Q: The target is a DUF2442 domain-containing protein from Dyadobacter.

Target sequence: MIDIADDLDRMILDSGLQIRHFGFARDLDLALFILTNKRVITRSLSSFPDLKKAEDYDLDQYRISEMGIHWPELDVDISLRGLLQEEKVLTK

Starting nanobody, numbered sequentially: EVQLVESGGGVVQPGGSLRLSCVASRIDFDFYFFAWYRQTPGNQRDWLATILPDGTKYYADSVKGRFTVSRDNAKNTVYLQMNSLRPEDTALYYCRDQVKNYWGQGTLVTVSS

All structures and binding outcomes here are computational predictions, and none has been measured.

Binder P53, in CDR2, rests on target V40. Would the binder bind better or worse after P53L?

A: Far better, by prediction, so this mutant becomes the template. Leucine touches both I34 and V40 on the target, probably covering that hydrophobic strand surface more fully, although binder D30 and L52 lose some packing.

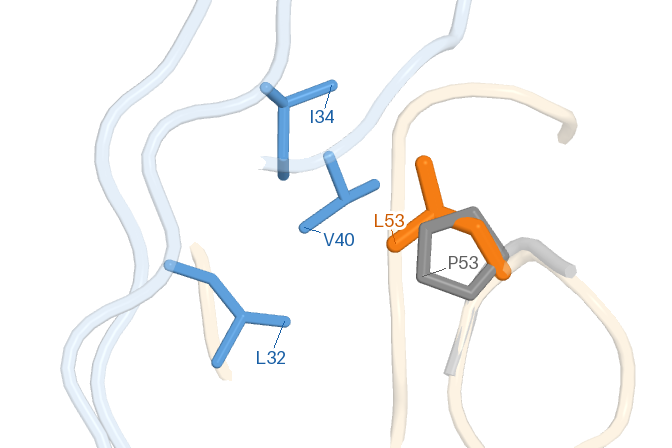
P53L beside target L32, I34 and V40, with the old side chain gray, the new orange and target residues blue. These views use one predicted model apiece and draw its polar contacts as dashes; some don't hold up in repeat predictions, and the text doesn't count them.

Q: L53 now lies against target I34 and V40. Is L53F tolerated without loss of affinity?

A: No, predicted affinity falls sharply, and no reliable binding arrangement emerges. A rigid aromatic ring may be too bulky where leucine fits. L53 stays.

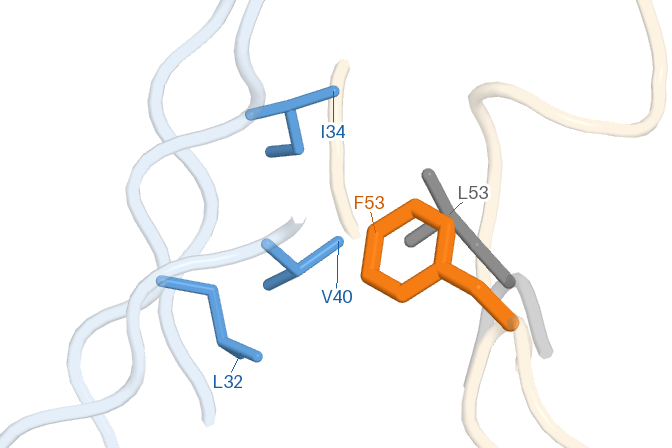
L53F beside target L32, I34 and V40.

Q: In CDR2, Y58 touches target L28 and L30; in CDR3, Q98 hydrogen-bonds to the backbone of target F24. Does Y58F+Q98G make this a weaker binder?

A: No, a stronger one in the prediction, and the template takes both replacements. F58 retains target L28, while G98 keeps the backbone-to-backbone bond with F24. Phenylalanine may suit the leucines, or glycine may ease the backbones together, but neither is tested alone.

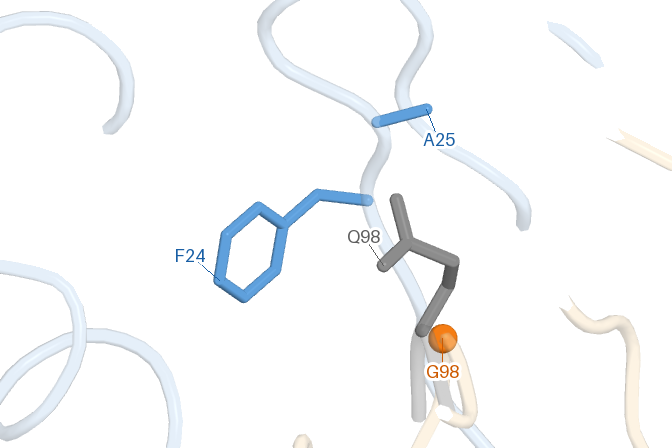
Q98G beside target F24 and A25.

Q: T50 in CDR2 touches target L28, G98 bonds to target F24, and V99 in CDR3 meets target H21. Hypothetically, would T50S+G98D+V99R make binding worse or better?

A: Much worse, as modelled, with no dependable pose, so the template stands. Two new charges near the target's strand could be hard to accommodate, though serine's missing methyl may also matter.

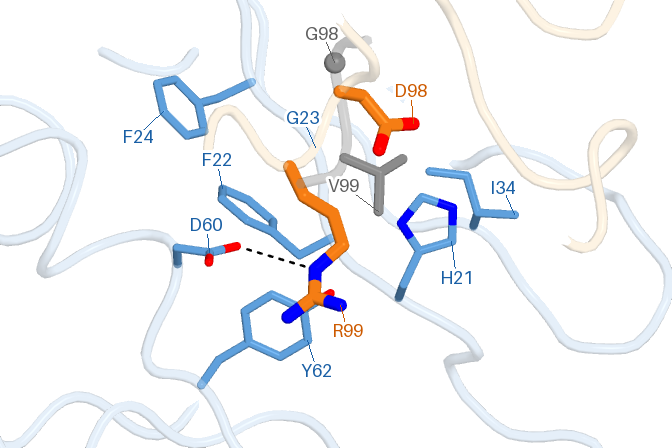
V99R and G98D near target H21, F22, G23, F24 and D60.

Q: Y32 in CDR1 touches target H21, D54 in CDR2 has no steady partner, and N101 in CDR3 rests on target F24 and hydrogen-bonds to target D60. Could Y32D+D54N+N101Q cost the binder some grip?

A: No, the predicted grip tightens, and this becomes the template. Q101 still lies against F24 and now hydrogen-bonds to its backbone, perhaps through its longer reach. Binder K100 gains a salt bridge with target D60, and framework Y37 settles against target D27. D32 and N54 make no steady contact, but the credit cannot be divided.

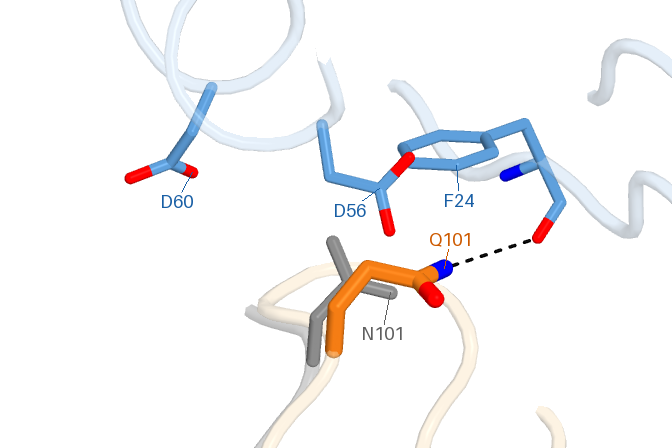
N101Q beside target F24, D56 and D60.

Q: V99 sits against target H21. Would the binder bind better or worse after V99S?

A: Far worse, apparently, in the prediction, so valine stays. Serine only grazes target H21, F22, G23, I34 and D60. A small polar group probably cannot replace valine's nonpolar contact with the histidine ring.

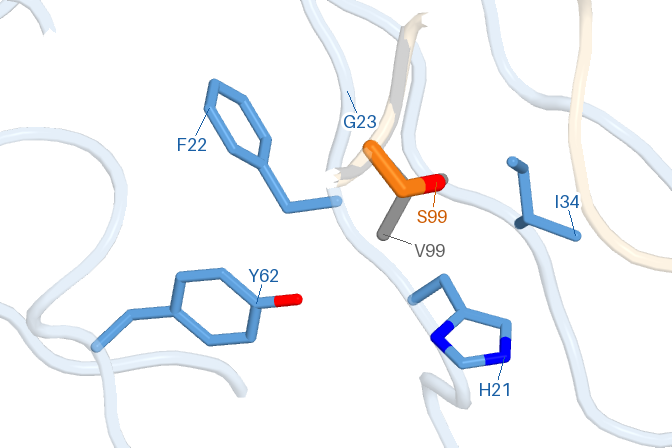
V99S among target H21, F22, G23, I34 and Y62.

Q: F33, in CDR1, covers target G23, F24, L32 and I34. Is F33W tolerated without loss of affinity?

A: No, much of the predicted affinity goes, and F33 stays. Tryptophan reaches target A25 but leaves I34, and binder K100 loses its packing against target D60. The larger ring seems to fit this patch less well.

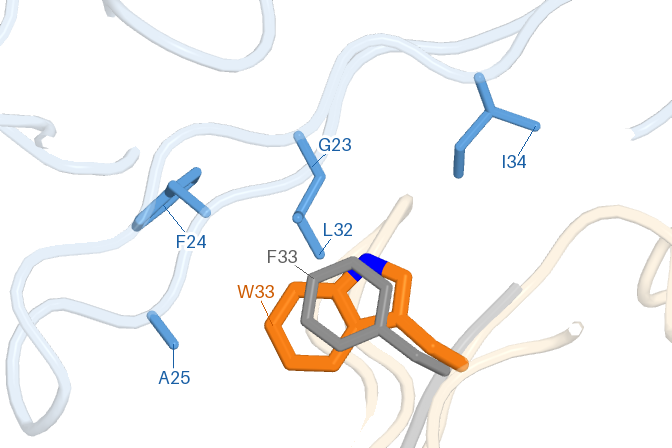
F33W beside target G23, F24, A25, L32 and I34.

Q: F31, in CDR1, spans target R20, H21, I34, T36 and K38, while L52 in CDR2 just brushes target L32. Does F31Q+L52M weaken binding?

A: Yes, predicted binding is far weaker, with no trustworthy pose, and neither replacement is kept. Losing F31's broad aromatic face is the likelier cause, though methionine could contribute.

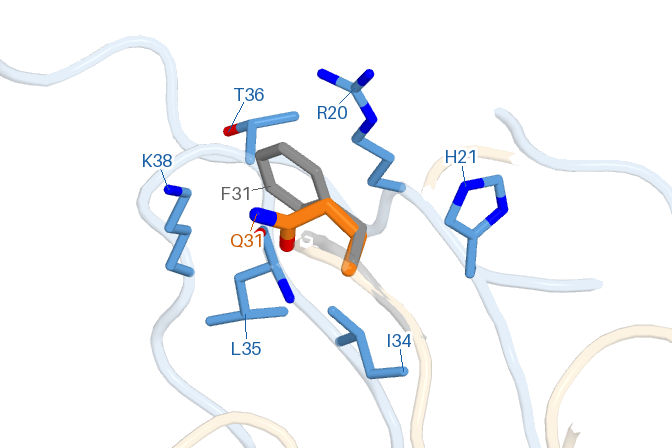
F31Q, laid onto the earlier design's pose, near target R20, H21, I34, T36 and K38.

Q: F33 lies across target G23, F24, L32 and I34, and G98 pairs with the backbone of target F24. Hypothetically, would F33L+G98V make binding worse or better?

A: Much worse, by prediction, so both are dropped. V98 keeps the backbone bond, but L33 touches only target I34 and V40. Binder R96 gains a salt bridge to target D27, while binder D28, W47 and T50 lose packing. This suggests a shifted interface, which either replacement could cause.

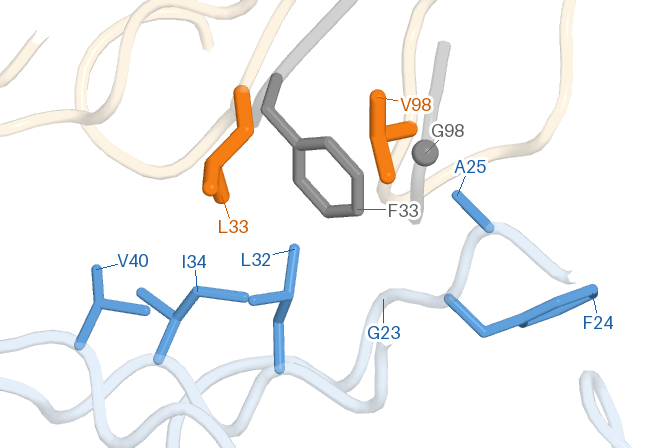
F33L and G98V near target G23, F24, L32, I34 and V40.

Q: Alongside F33 on that patch, T50 touches target L28 and V99 target H21. Could F33W+T50F+V99I cost some grip?

A: Yes, the modelled grip loosens greatly, and the template stands. F50 reaches target L28, L30 and L32, and I99 retains H21, but W33 again leaves I34 and G98 loses its backbone bond. Added bulk may push the strands apart, although F33W alone already brings a large loss.

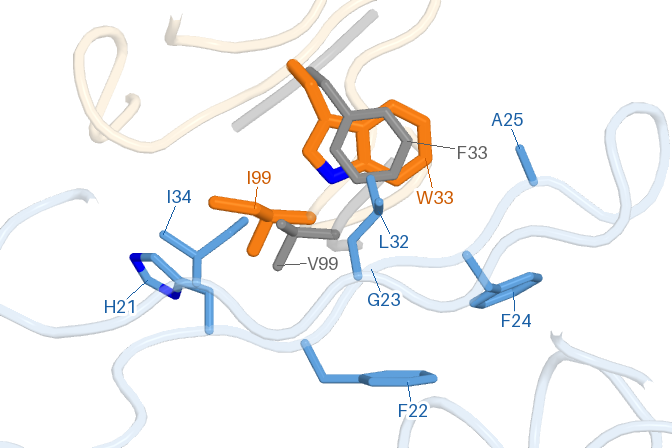
F33W and V99I near target H21, G23, F24, A25, L32 and I34.

Q: L52 skims target L32, and F58 in the template touches target L28 and L30. Would the binder bind better or worse after L52F+F58I?

A: Neither; predicted binding is similar, and the template is unchanged. F52 settles on target L30 and L32, while I58 keeps only L28. One hydrophobic side chain may make up for what the other gives away.

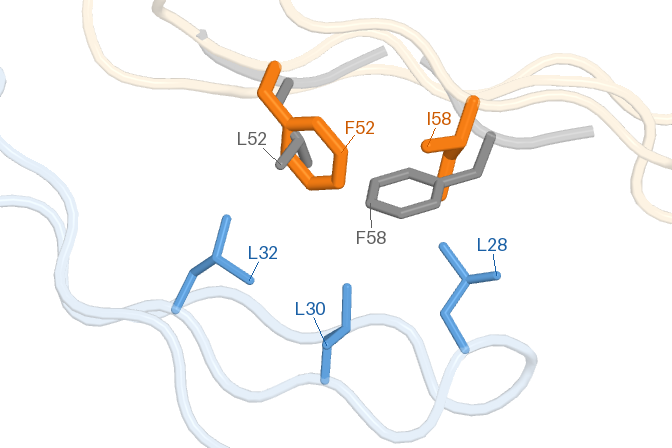
F58I and L52F beside target L28, L30 and L32.

Q: T50 meets target L28, V99 meets target H21, and Q101 bonds to target F24. Is T50M+V99A+Q101K tolerated without loss of affinity?

A: No, computed affinity drops steeply and the pose is uncertain, so none is kept. Alanine may leave a gap at H21, as serine seems to, but the other replacements could share the blame.

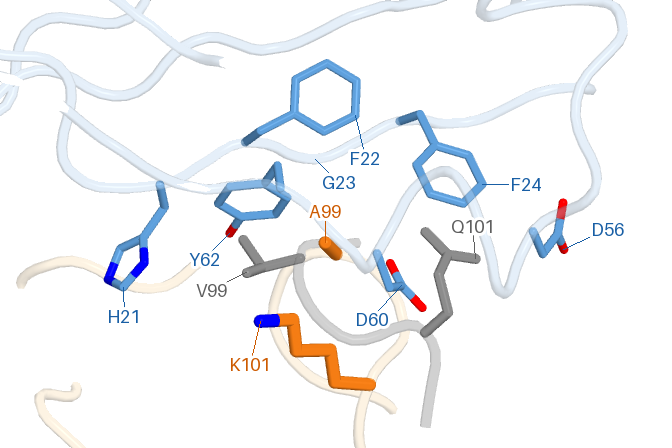
V99A and Q101K near target H21, F24, D56 and D60.

Q: D28, in CDR1, forms a salt bridge with target R20 and a hydrogen bond with H21. F33 covers the patch around target G23, and V99 touches H21. Does D28Y+F33P+V99G weaken binding?

A: Yes, greatly, in the prediction, and no convincing complex forms. Removing a charge pair and two nonpolar contacts together probably leaves too little to hold on with. The template stands.

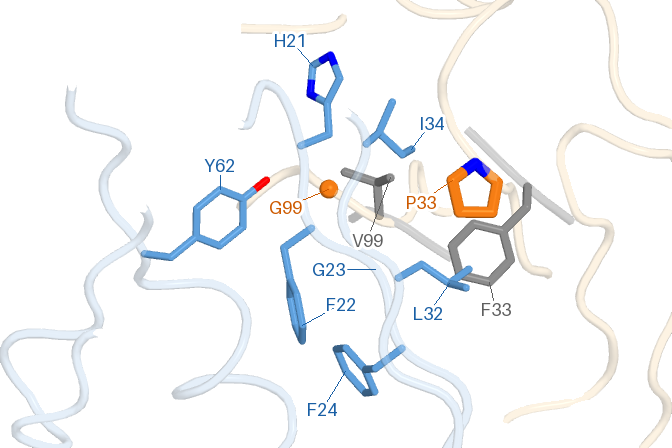
F33P and V99G near target H21, G23, F24, L32 and I34.

Q: D30, in CDR1, pairs with target K38, L53 touches target I34 and V40, and F58 touches target L28 and L30. Hypothetically, would D30E+L53P+F58Y make binding worse or better?

A: Far worse, as modelled, so all are dropped. E30 keeps the salt bridge and P53 touches both I34 and V40, but Y58 has no steady contact and binder F31 leaves target H21. Undoing two replacements from earlier improvements is a plausible cause, though glutamate cannot be cleared.

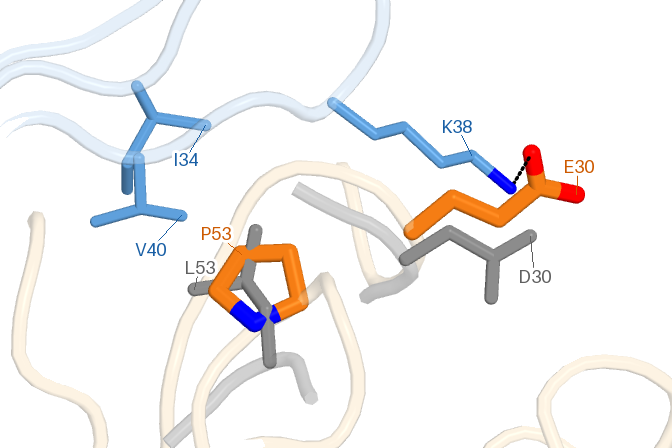
L53P and D30E beside target I34, K38 and V40.

Q: D28 engages target R20 and H21, F58 the target leucines, and G98 the backbone of target F24. Could D28Y+F58Q+G98A cost some grip?

A: Yes, the predicted grip is much looser, without a reliable pose, and the template stands. Tyrosine cannot supply the charge for R20, and glutamine is polar for a leucine patch; either could matter, as could alanine's added methyl.

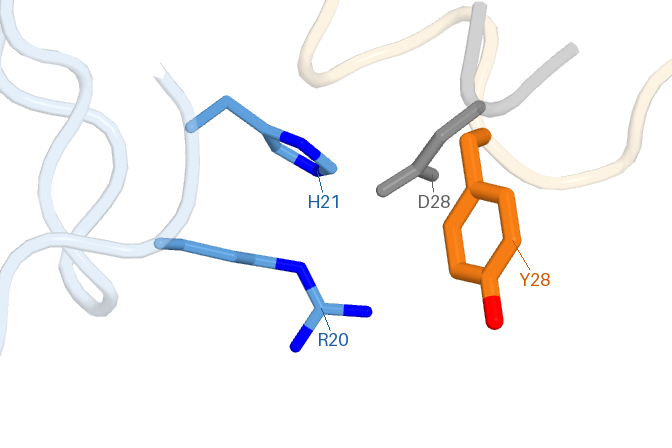
D28Y beside target R20 and H21.

Q: L53 rests on target I34 and V40, and G98 bonds to target F24. Would the binder bind better or worse after L53F+G98A?

A: Far worse, by prediction, again with an uncertain pose, so neither is kept. L53F does this by itself, so the mutant says little about alanine.

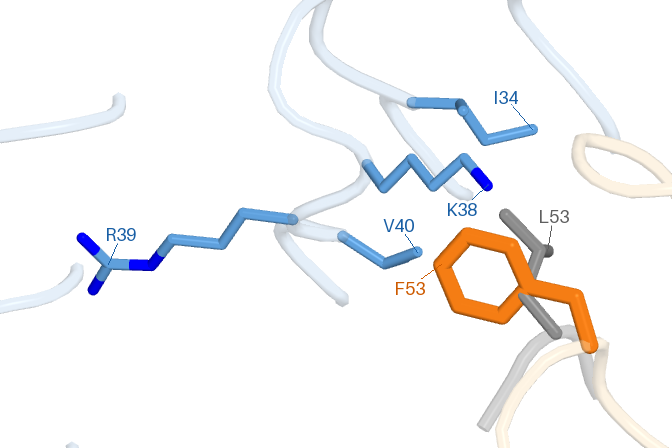
L53F beside target I34, K38, R39 and V40.

Q: Which design comes out best?

A: The template carrying Y32D+P53L+D54N+Y58F+Q98G+N101Q, which is predicted to bind far better than the start, with a confidently modelled interface.

Final sequence: EVQLVESGGGVVQPGGSLRLSCVASRIDFDFDFFAWYRQTPGNQRDWLATILLNGTKFYADSVKGRFTVSRDNAKNTVYLQMNSLRPEDTALYYCRDGVKQYWGQGTLVTVSS

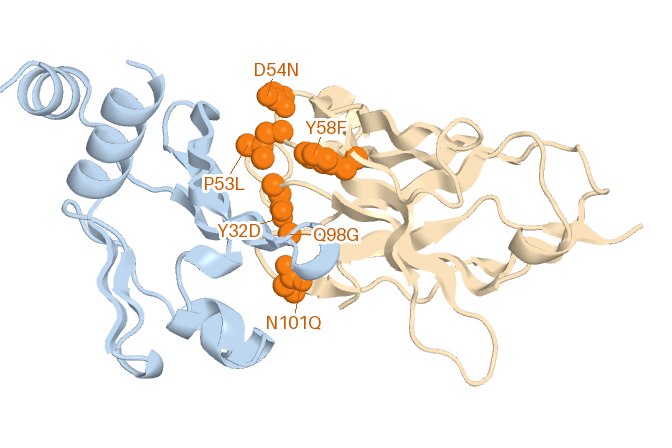
The final complex, with the target pale blue, the binder pale orange and side chains that differ from the start as orange spheres.

Q: What does this target want from a binder?

A: The predictions favor closely fitted nonpolar side chains on its strands: F33 over target G23, F24, L32 and I34, L53 on I34 and V40, and V99 against H21. Single replacements support these three choices. F31's broad contact also looks worth keeping. Around target L28, binder W47, T50 and F58 supply packing, and positions 52 and 58 seem able to trade hydrophobic bulk.

The favored design also bonds G98 and Q101 to the backbone of target F24, and Y37 to target D27. Binder D28 and D30 pair with target R20 and K38, and binder R96 and K100 with target D56 and D60, although none of these bonds is tested alone.

The predictions argue against tryptophan at 33, phenylalanine or proline at 53, and serine at 99. Every mutant replacing G98 also fares poorly, but always alongside other replacements.